Student: The target is a Ref family recombination enhancement nuclease from Yersiniaceae, or possibly one domain of it.

Its sequence is: MKKADEKHVRAVVELGCIACYLDSGQLETPAEVHHVRVGQGAAQRAGWKQVLPLCPDHHRLGMNGKIAIHRGAKTFAAKYGSEVELLQVVESLVNGGSHD

The starting minibinder, 94 residues long, is: MRRRLRLRRDPETGRILIRYEYEGEEGEEETIVVWLKSAEEVAEYIERFMPEDARRAFERILERAGGLEELDRFFAELEADDPADSEISVELDQ

Here is the predicted structure of the unmutated complex.
Amino acid sequence: MKKADEKHVRAVVELGCIACYLDSGQLETPAEVHHVRVGQGAAQRAGWKQVLPLCPDHHRLGMNGKIAIHRGAKTFAAKYGSEVELLQVVESLVNGGSHD
Amino acid sequence: MRRRLRLRRDPETGRILIRYEYEGEEGEEETIVVWLKSAEEVAEYIERFMPEDARRAFERILERAGGLEELDRFFAELEADDPADSEISVELDQ
């Protein structure tokens, strides 16, 4: 991971979980990196610029009543929106602190 | 590629990066990438949210460091020795 990419990825995950945000308005931390899968081939992942911040449960584990994107991408998208839509929300939050 | 746990401290922020990697047979790569604020948070995260082989790998890292309380000093020593290559990496199933 290059230094410039690392700064971006760290800023994204330091927001907290975007799915928790949509559930309750709270950006739960810590959040893991989820590489966006849309527009990628099988066994491929997006580079470090297209990442979503997801807590362990929303990313992989699916515990505590949470839908994990890795366990059910369609169900996840039905509740939270597409990965493209979520990237826009993340970008707004990362940049929104200085927007005004 | 076999499972690997990697830990690296960011000297600018003091945060610790965890990377846990393996290649799934279905072509999906399972990667855990997370930054945590302290060695204590690393230990808690690994225990609560990561697979058992990650926990065993972390125990090996702690043995090398001299315990959790020494982990930050251990990172500092690695960083001083080679700033460009200060990552701790443990491979499982070798």
């Amino acid at each position: 991971m290059k230094k410039a990419d690392e700064k971006h990825v760290r800023a994204v995950v330091e927001l907290g979980c975007i799915a928790c945000y949509l559930d309750s308005g709270q950006l739960e931390t810590p959040a893991e990196v989820h590489h966006v899968r849309v527009g990628q081939g099988a066994a491929q992942r997006a580079g470090w610029k297209q990442v979503l911040p997801l807590c362990p449960d929303h990313h992989r584990l699916g515990m505590n009543g949470k839908i994990a994107i890795h366990r059910g991408a369609k169900t996840f998208a039905a509740k939270y929106g597409s990965e493209v839509e979520l990237l826009q929300v993340v970008e707004s939050l990362v940049n929104g602190g200085s927007h005004d | 590629m076999r499972r690997r746990l990697r830990l690296r401290r960011d000297p600018e922020t003091g945060r610790i990066l965890i990377r846990y990697e393996y290649e799934g047979e279905e072509g999906e790569e399972e990667t855990i990438v997370v930054w945590l604020k302290s060695a204590e948070e690393v230990a808690e995260y690994i225990e609560r949210f990561m697979p058992e082989d990650a926990r065993r790998a972390f125990e090996r890292i702690l043995e090398r460091a001299g315990g959790l309380e020494e982990l930050d000093r251990f990172f500092a020593e690695l960083e001083a020795d080679d700033p460009a290559d200060s990552e701790i990496s443990v491979e499982l199933d070798q």

Where do they meet?

Tutor: The site spans a target helix bearing E6, V9, R10, V13 and E14, a loop and strand from P30 to V33, and a helical patch with P56, R60 and L61. The binder's third strand lies along the target strand, its first helix covers the patch, and its R8, D10 and R15 form salt bridges with target E6, R10 and E14, respectively. All structures and binding effects here are computed, not measured.

Student: Can I order G27→A + Y45→L without worrying about losing binding?

Tutor: No, predicted binding drops sharply. Binder Y45, in the first helix, rests against target P30, E32 and P56 and hydrogen-bonds to E32, while binder G27 has no stable contact. The variant cannot be placed reliably on the target. Losing tyrosine's ring and hydroxyl is a plausible cause, though the glycine replacement may also matter.

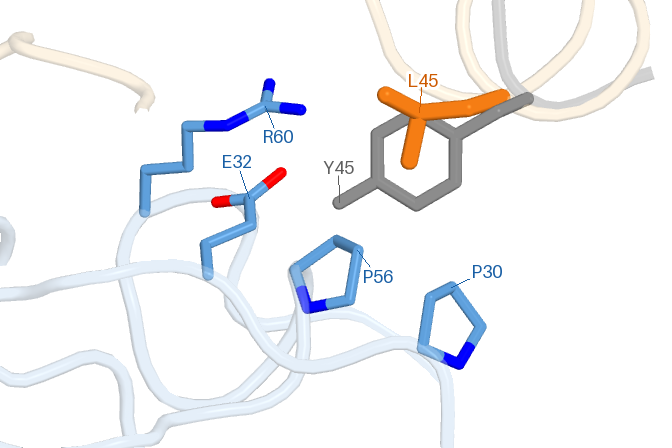
Binder Y45→L, with the old side chain gray, the new one orange, and target P30, E32, P56 and R60 blue. Only one of the repeated predictions is pictured each time, with dashes for its possible hydrogen bonds; a bond that most other predictions lack is treated as absent in the text.

Student: What is your best estimate of whether E12→S + E28→K strengthens, weakens or preserves binding?

Tutor: Preserves it, by this estimate. Neither loop position 12 nor third-strand position 28 holds on to the target before or after, which may explain why even a charge reversal is tolerated. Only improvements are carried forward, so the starting design remains the parent sequence.

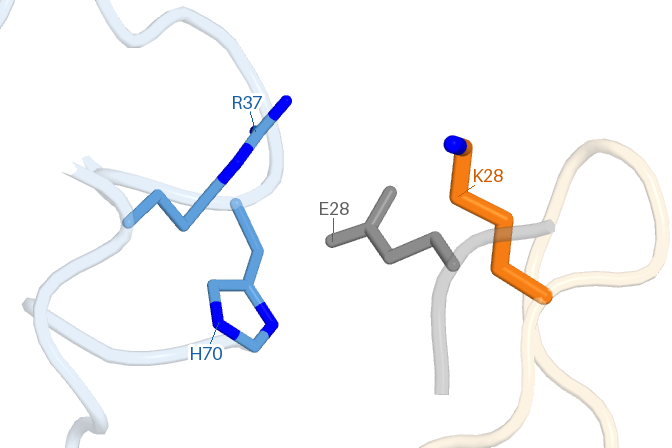
Binder E28→K, shown with target R37 and H70.

Student: Does D10→N + L36→G make this binder stickier?

Tutor: No, it is predicted to be far less sticky, with no dependable bound arrangement. Asparagine lacks the charge that binder D10 offers target R10, and glycine lacks the side chain that binder L36 sets against target P30. Either loss could be responsible.

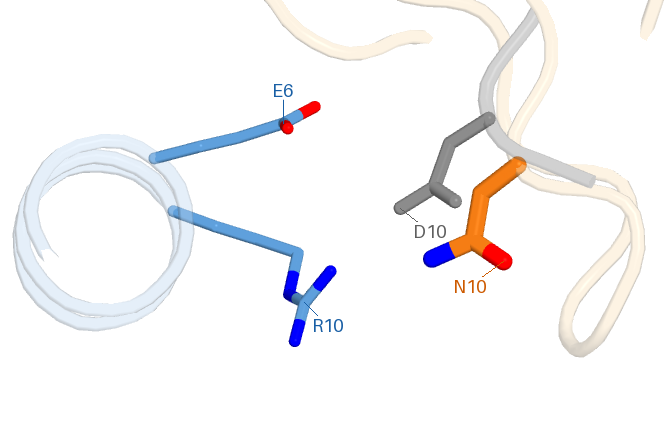
Binder D10→N, shown with target E6 and R10.

Student: Hypothetically, would I32→L + V33→I make binding worse or better?

Tutor: Worse, in the model. In the binder's third strand, L32 still meets target E32 and R60. Binder I33 keeps the backbone hydrogen bond and packing with target V33, and also reaches target W48. These contacts do not explain the decline.

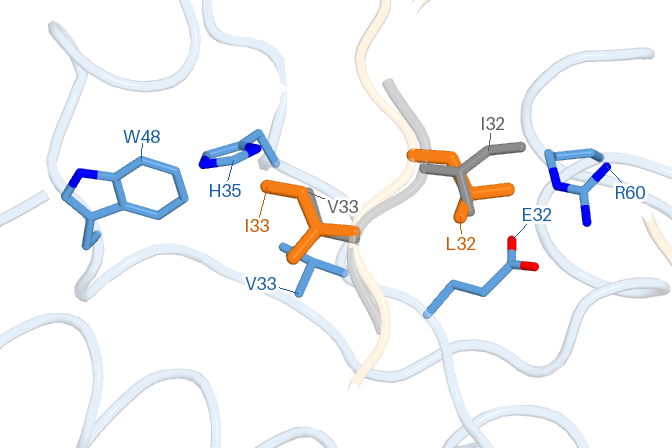
Binder I32→L + V33→I, with target E32, V33, W48 and R60.

Student: Can I order R8→S + E28→D and expect to keep binding?

Tutor: Yes, predicted binding holds steady. Binder position 8 gives up its salt bridge to target E6, while binder D28 and E30 both gain one with target R37. The gains may offset the loss, or these bridges may matter little. The parent sequence stays.

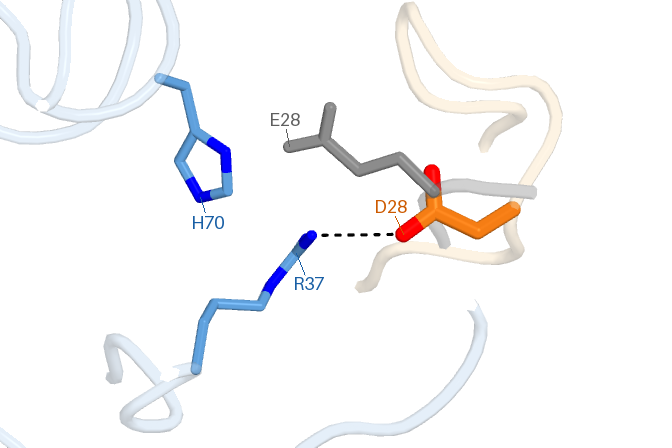
Binder E28→D, shown with target R37 and H70.

Student: What is your best estimate for R19→L + V34→M?

Tutor: It weakens binding greatly, by this estimate. Binder position 19, in the second strand, loses a faint touch on target W48. Binder V34 only grazes target P30, A31 and E32, whereas methionine presses against P30 and E32, and the binder shifts. Perhaps the longer side chain does not fit the original arrangement.

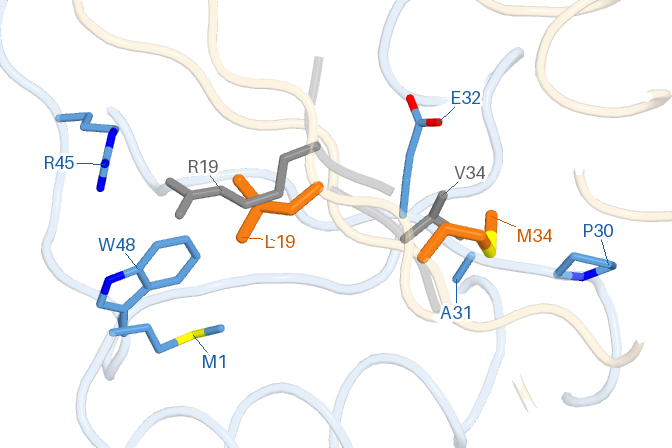
Binder R19→L + V34→M, with target P30, A31, E32 and W48.

Student: Does T31→E + V33→M make it stickier to the target?

Tutor: Yes, stickier, according to the prediction. Binder M33 retains the backbone bond and packing with target V33 and extends to target M1 and W48. A long, flexible, nonpolar side chain seems to suit that hydrophobic cluster. Binder position 31 brushes target H59 and now V33 too, so its share is uncertain. Both replacements enter the parent sequence.

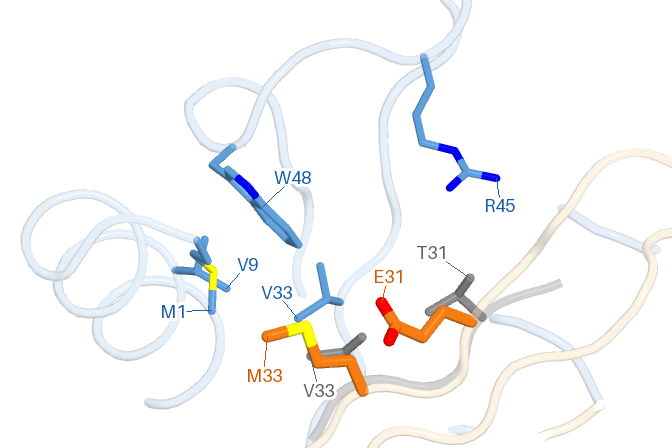
Binder T31→E + V33→M, with target M1, V33, R45 and W48.

Student: Would T13→S + R60→M make it a worse binder or a better one?

Tutor: Better, as modelled, and both are kept. In the binder's loop, S13 lightly touches target R10, where threonine has no lasting contact. Binder position 60, in the second helix, engages nothing on the target either way. So small a change in contacts leaves the gain largely unexplained.

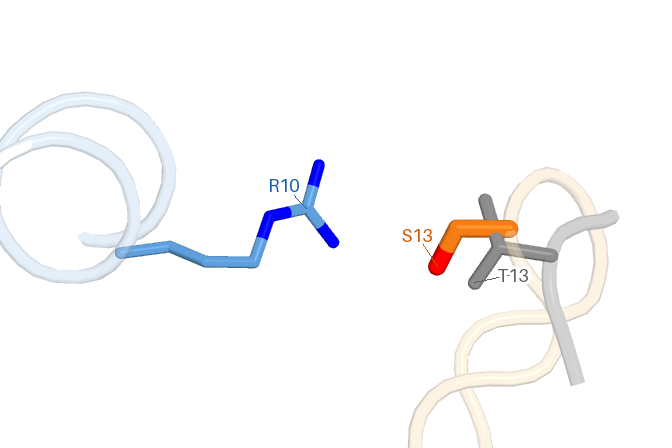
Binder T13→S, shown with target R10.

Student: Can I order M33→S + F49→L without risking binding?

Tutor: No, binding is expected to drop. Both binder positions keep their backbone hydrogen bonds, but S33 no longer reaches target M1 and W48, and L49, in the first helix, loses phenylalanine's contact with target P56 and L61. Binder W35 also leaves target V9. Binder R19 settles against target W48, apparently too little to replace the lost nonpolar packing.

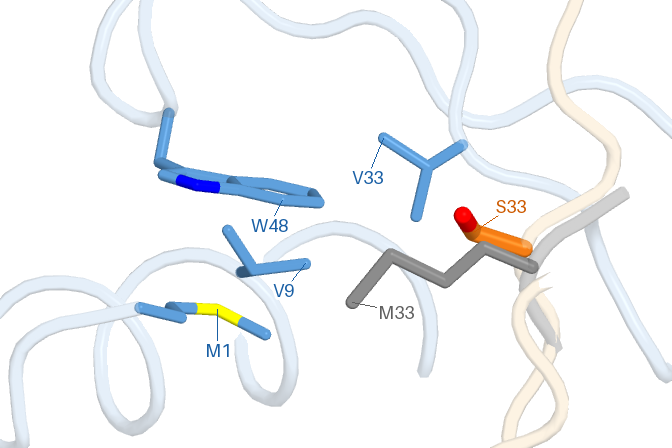
Binder M33→S, with target M1, V9, V33 and W48.

Student: Would you estimate that R8→H + I32→D strengthens, weakens or preserves binding?

Tutor: Weakens it severely, by this estimate. Binder H8 lacks the bridge to target E6, and binder D32 trades isoleucine's packing against target E32 and R60 for a salt bridge with R60. Binder V34 also loses target E32, and binder Y45 loses target P56. An earlier step tolerates losing R8, albeit with new bridges elsewhere, so I suspect the aspartate, placed near acidic target E32.

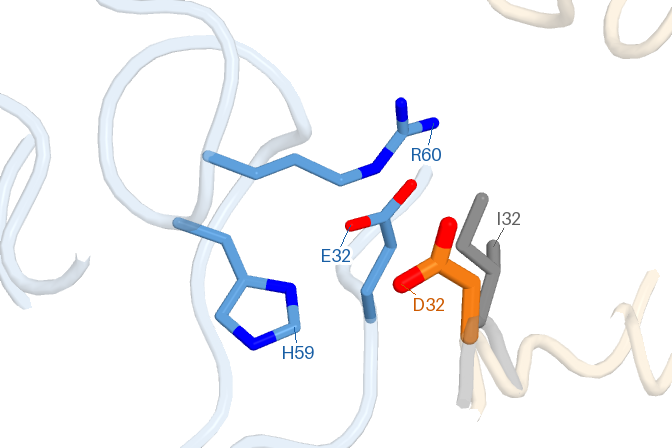
Binder I32→D, with target E32, H59 and R60.

Student: Is the binder stickier with R15→A + V34→E?

Tutor: No, far less sticky in the model. Binder A15 cannot bridge to target E14 and merely skims target R10. Binder E34 hydrogen-bonds to the backbone of target A31 instead of resting on target E32, and binder L36 comes off target P30. Both the lost charge pair and the added acid near target E32 could hurt.

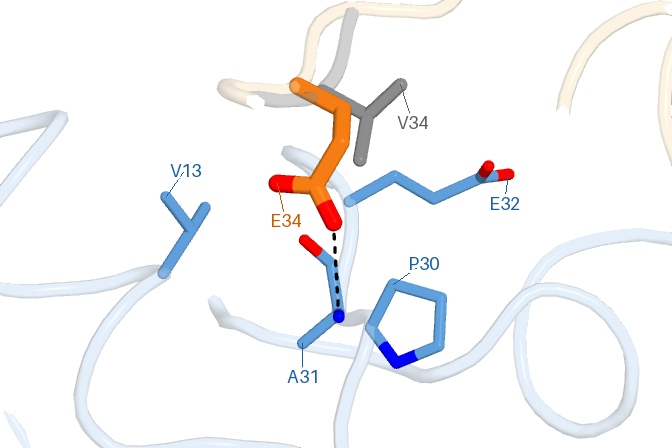
Binder V34→E, with target V13, P30, A31 and E32.

Student: Hypothetically, is binding worse or better with E30→D + V34→I?

Tutor: Worse, the prediction says. Binder position 30 exchanges a light touch on target H70 for a salt bridge with target R37. Binder I34 meets target P30 and A31 as well as E32, and binder E31 gains a hydrogen bond to target H35. Added contacts do not explain a loss, though the extra bulk at 34 may fit poorly.

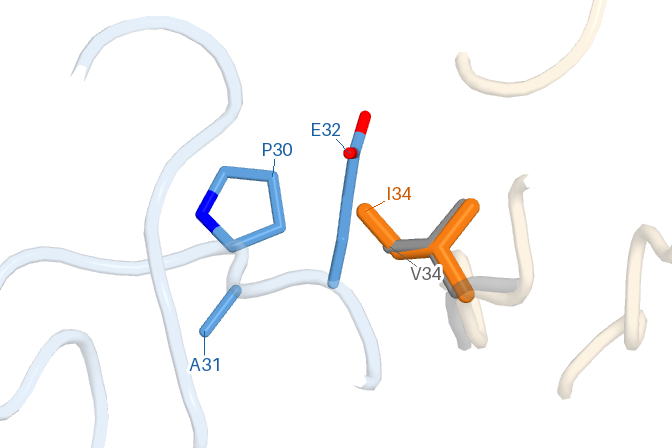
Binder V34→I, with target P30, A31 and E32.

Student: Could I order Y22→D + W35→L without fear of losing binding?

Tutor: No, computed binding falls steeply. Binder W35, in the third strand, spreads its broad rings over target E6, V9, R10 and V13. Leucine keeps R10 and V13 and adds E14, but leaves E6 and V9, so it probably covers this helix less well. Binder position 22 also loses a glancing contact with target R60, and aspartate may unsettle the second strand.

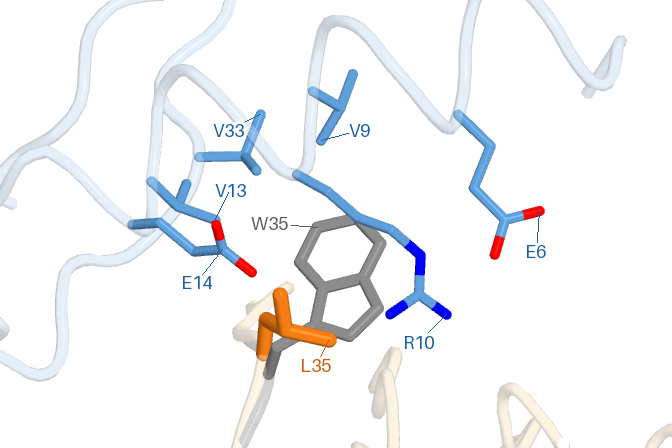
Binder W35→L, with target E6, V9, R10, V13 and E14.

Student: How would you estimate the effect of R3→A + D93→P?

Tutor: It strengthens binding, by this estimate, and both replacements join the parent sequence. Binder position 3 lies in the first strand and 93 in a loop near the chain's end. Neither has a persistent target contact before or after, so the contacts offer no explanation.

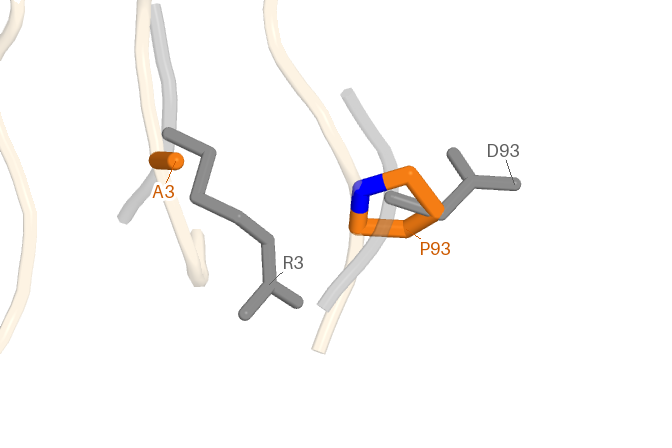
Binder R3→A + D93→P, with no target residue close enough to draw.

Student: Does E30→V + W35→T make the binder stickier?

Tutor: No, it is predicted to be much less sticky. Of tryptophan's target partners, the small threonine keeps only R10. Binder E30 hydrogen-bonds to target H70 in the current parent sequence, which valine's side chain cannot do. Binder V34 and L36 also lose target E32 and P30, respectively, although binder R19 gains target W48. This again suggests that position 35 needs a large side chain.

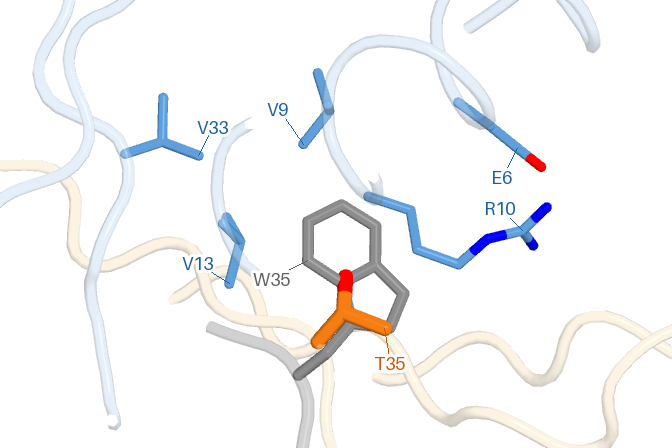
Binder W35→T, with target E6, V9, R10 and V13.

Student: Would S13→R + L36→F leave binding worse or better?

Tutor: Far worse, as computed. Binder S13 now hydrogen-bonds to target R10, whereas arginine lies against it, bringing positive charges together. Binder R19 likewise ends up near target R45. Binder F36 still contacts target P30, as leucine does. Repulsion is a reasonable explanation, but the bulkier ring could contribute.

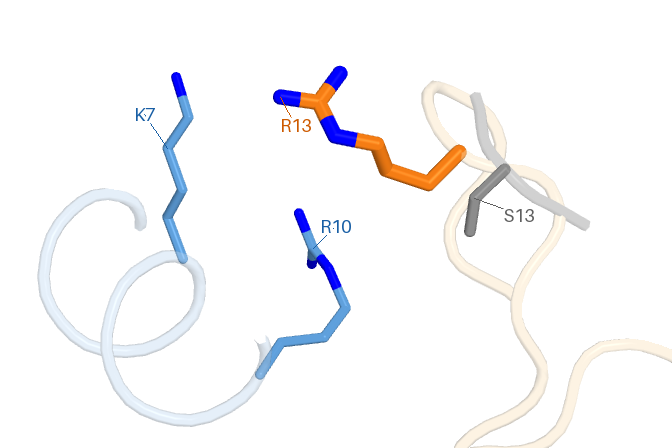
Binder S13→R, shown with target K7 and R10.

Student: Can I order I32→V + V34→Y without worrying about binding?

Tutor: No, a large drop is predicted. Binder V32 keeps target E32 and R60, but binder Y34 sits against target P30 and A31 instead of E32. Binder L36 and Y45 both lose target P30, suggesting that the new ring crowds them out.

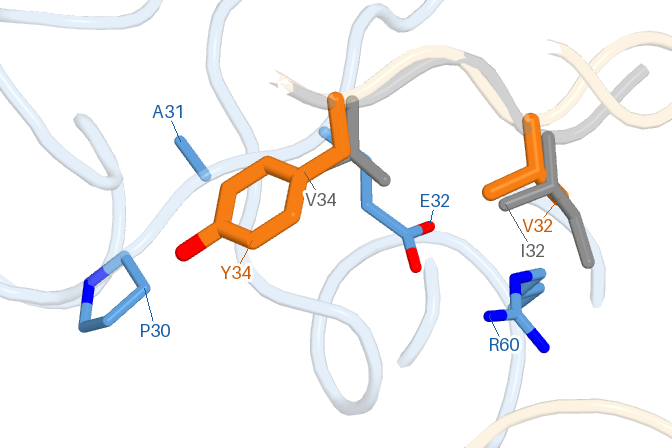
Binder I32→V + V34→Y, with target P30, A31, E32 and R60.

Student: Which design comes out best overall?

Tutor: The one carrying R3→A + T13→S + T31→E + V33→M + R60→M + D93→P. It is predicted to bind far better than the start, with a confidently modelled interface.

Its sequence is: MRARLRLRRDPESGRILIRYEYEGEEGEEEEIMVWLKSAEEVAEYIERFMPEDARRAFEMILERAGGLEELDRFFAELEADDPADSEISVELPQ

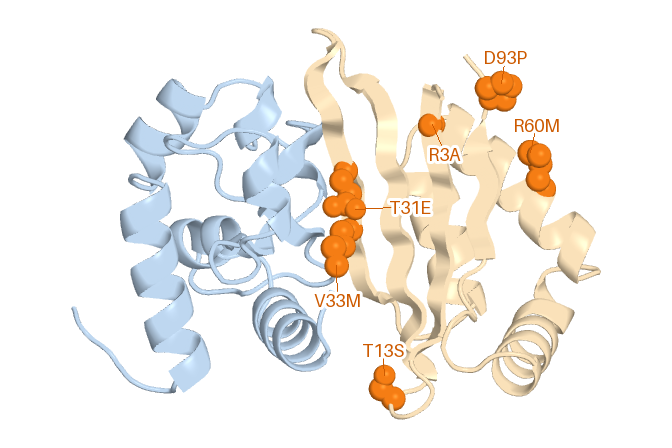
The whole final complex, with the target pale blue, the binder pale orange, and side chains that differ from the start as orange spheres.

Student: What does this target want from a binder?

Tutor: The predictions favor a nonpolar strand at binder positions 32 to 36, backbone-bonded to target V33. That means isoleucine at 32 against target E32 and R60, methionine at 33 reaching target M1 and W48, a compact valine at 34, tryptophan at 35 across the target helix, and leucine at 36 on target P30. Aromatic binder Y45 and F49 complete the packing around target P56.

At the edges, they favor complementary polar groups: binder D10 and S13 for target R10, binder R15 for target E14, and binder E30 for target H70. The bridge from binder R8 looks more negotiable.

They argue against shrinking binder positions 33, 35, 45 or 49, enlarging 34, putting acids at 32 or 34, or placing a positive charge beside target R10. Because every step pairs two replacements, these preferences remain inferences, and extra contacts alone do not ensure better predicted binding.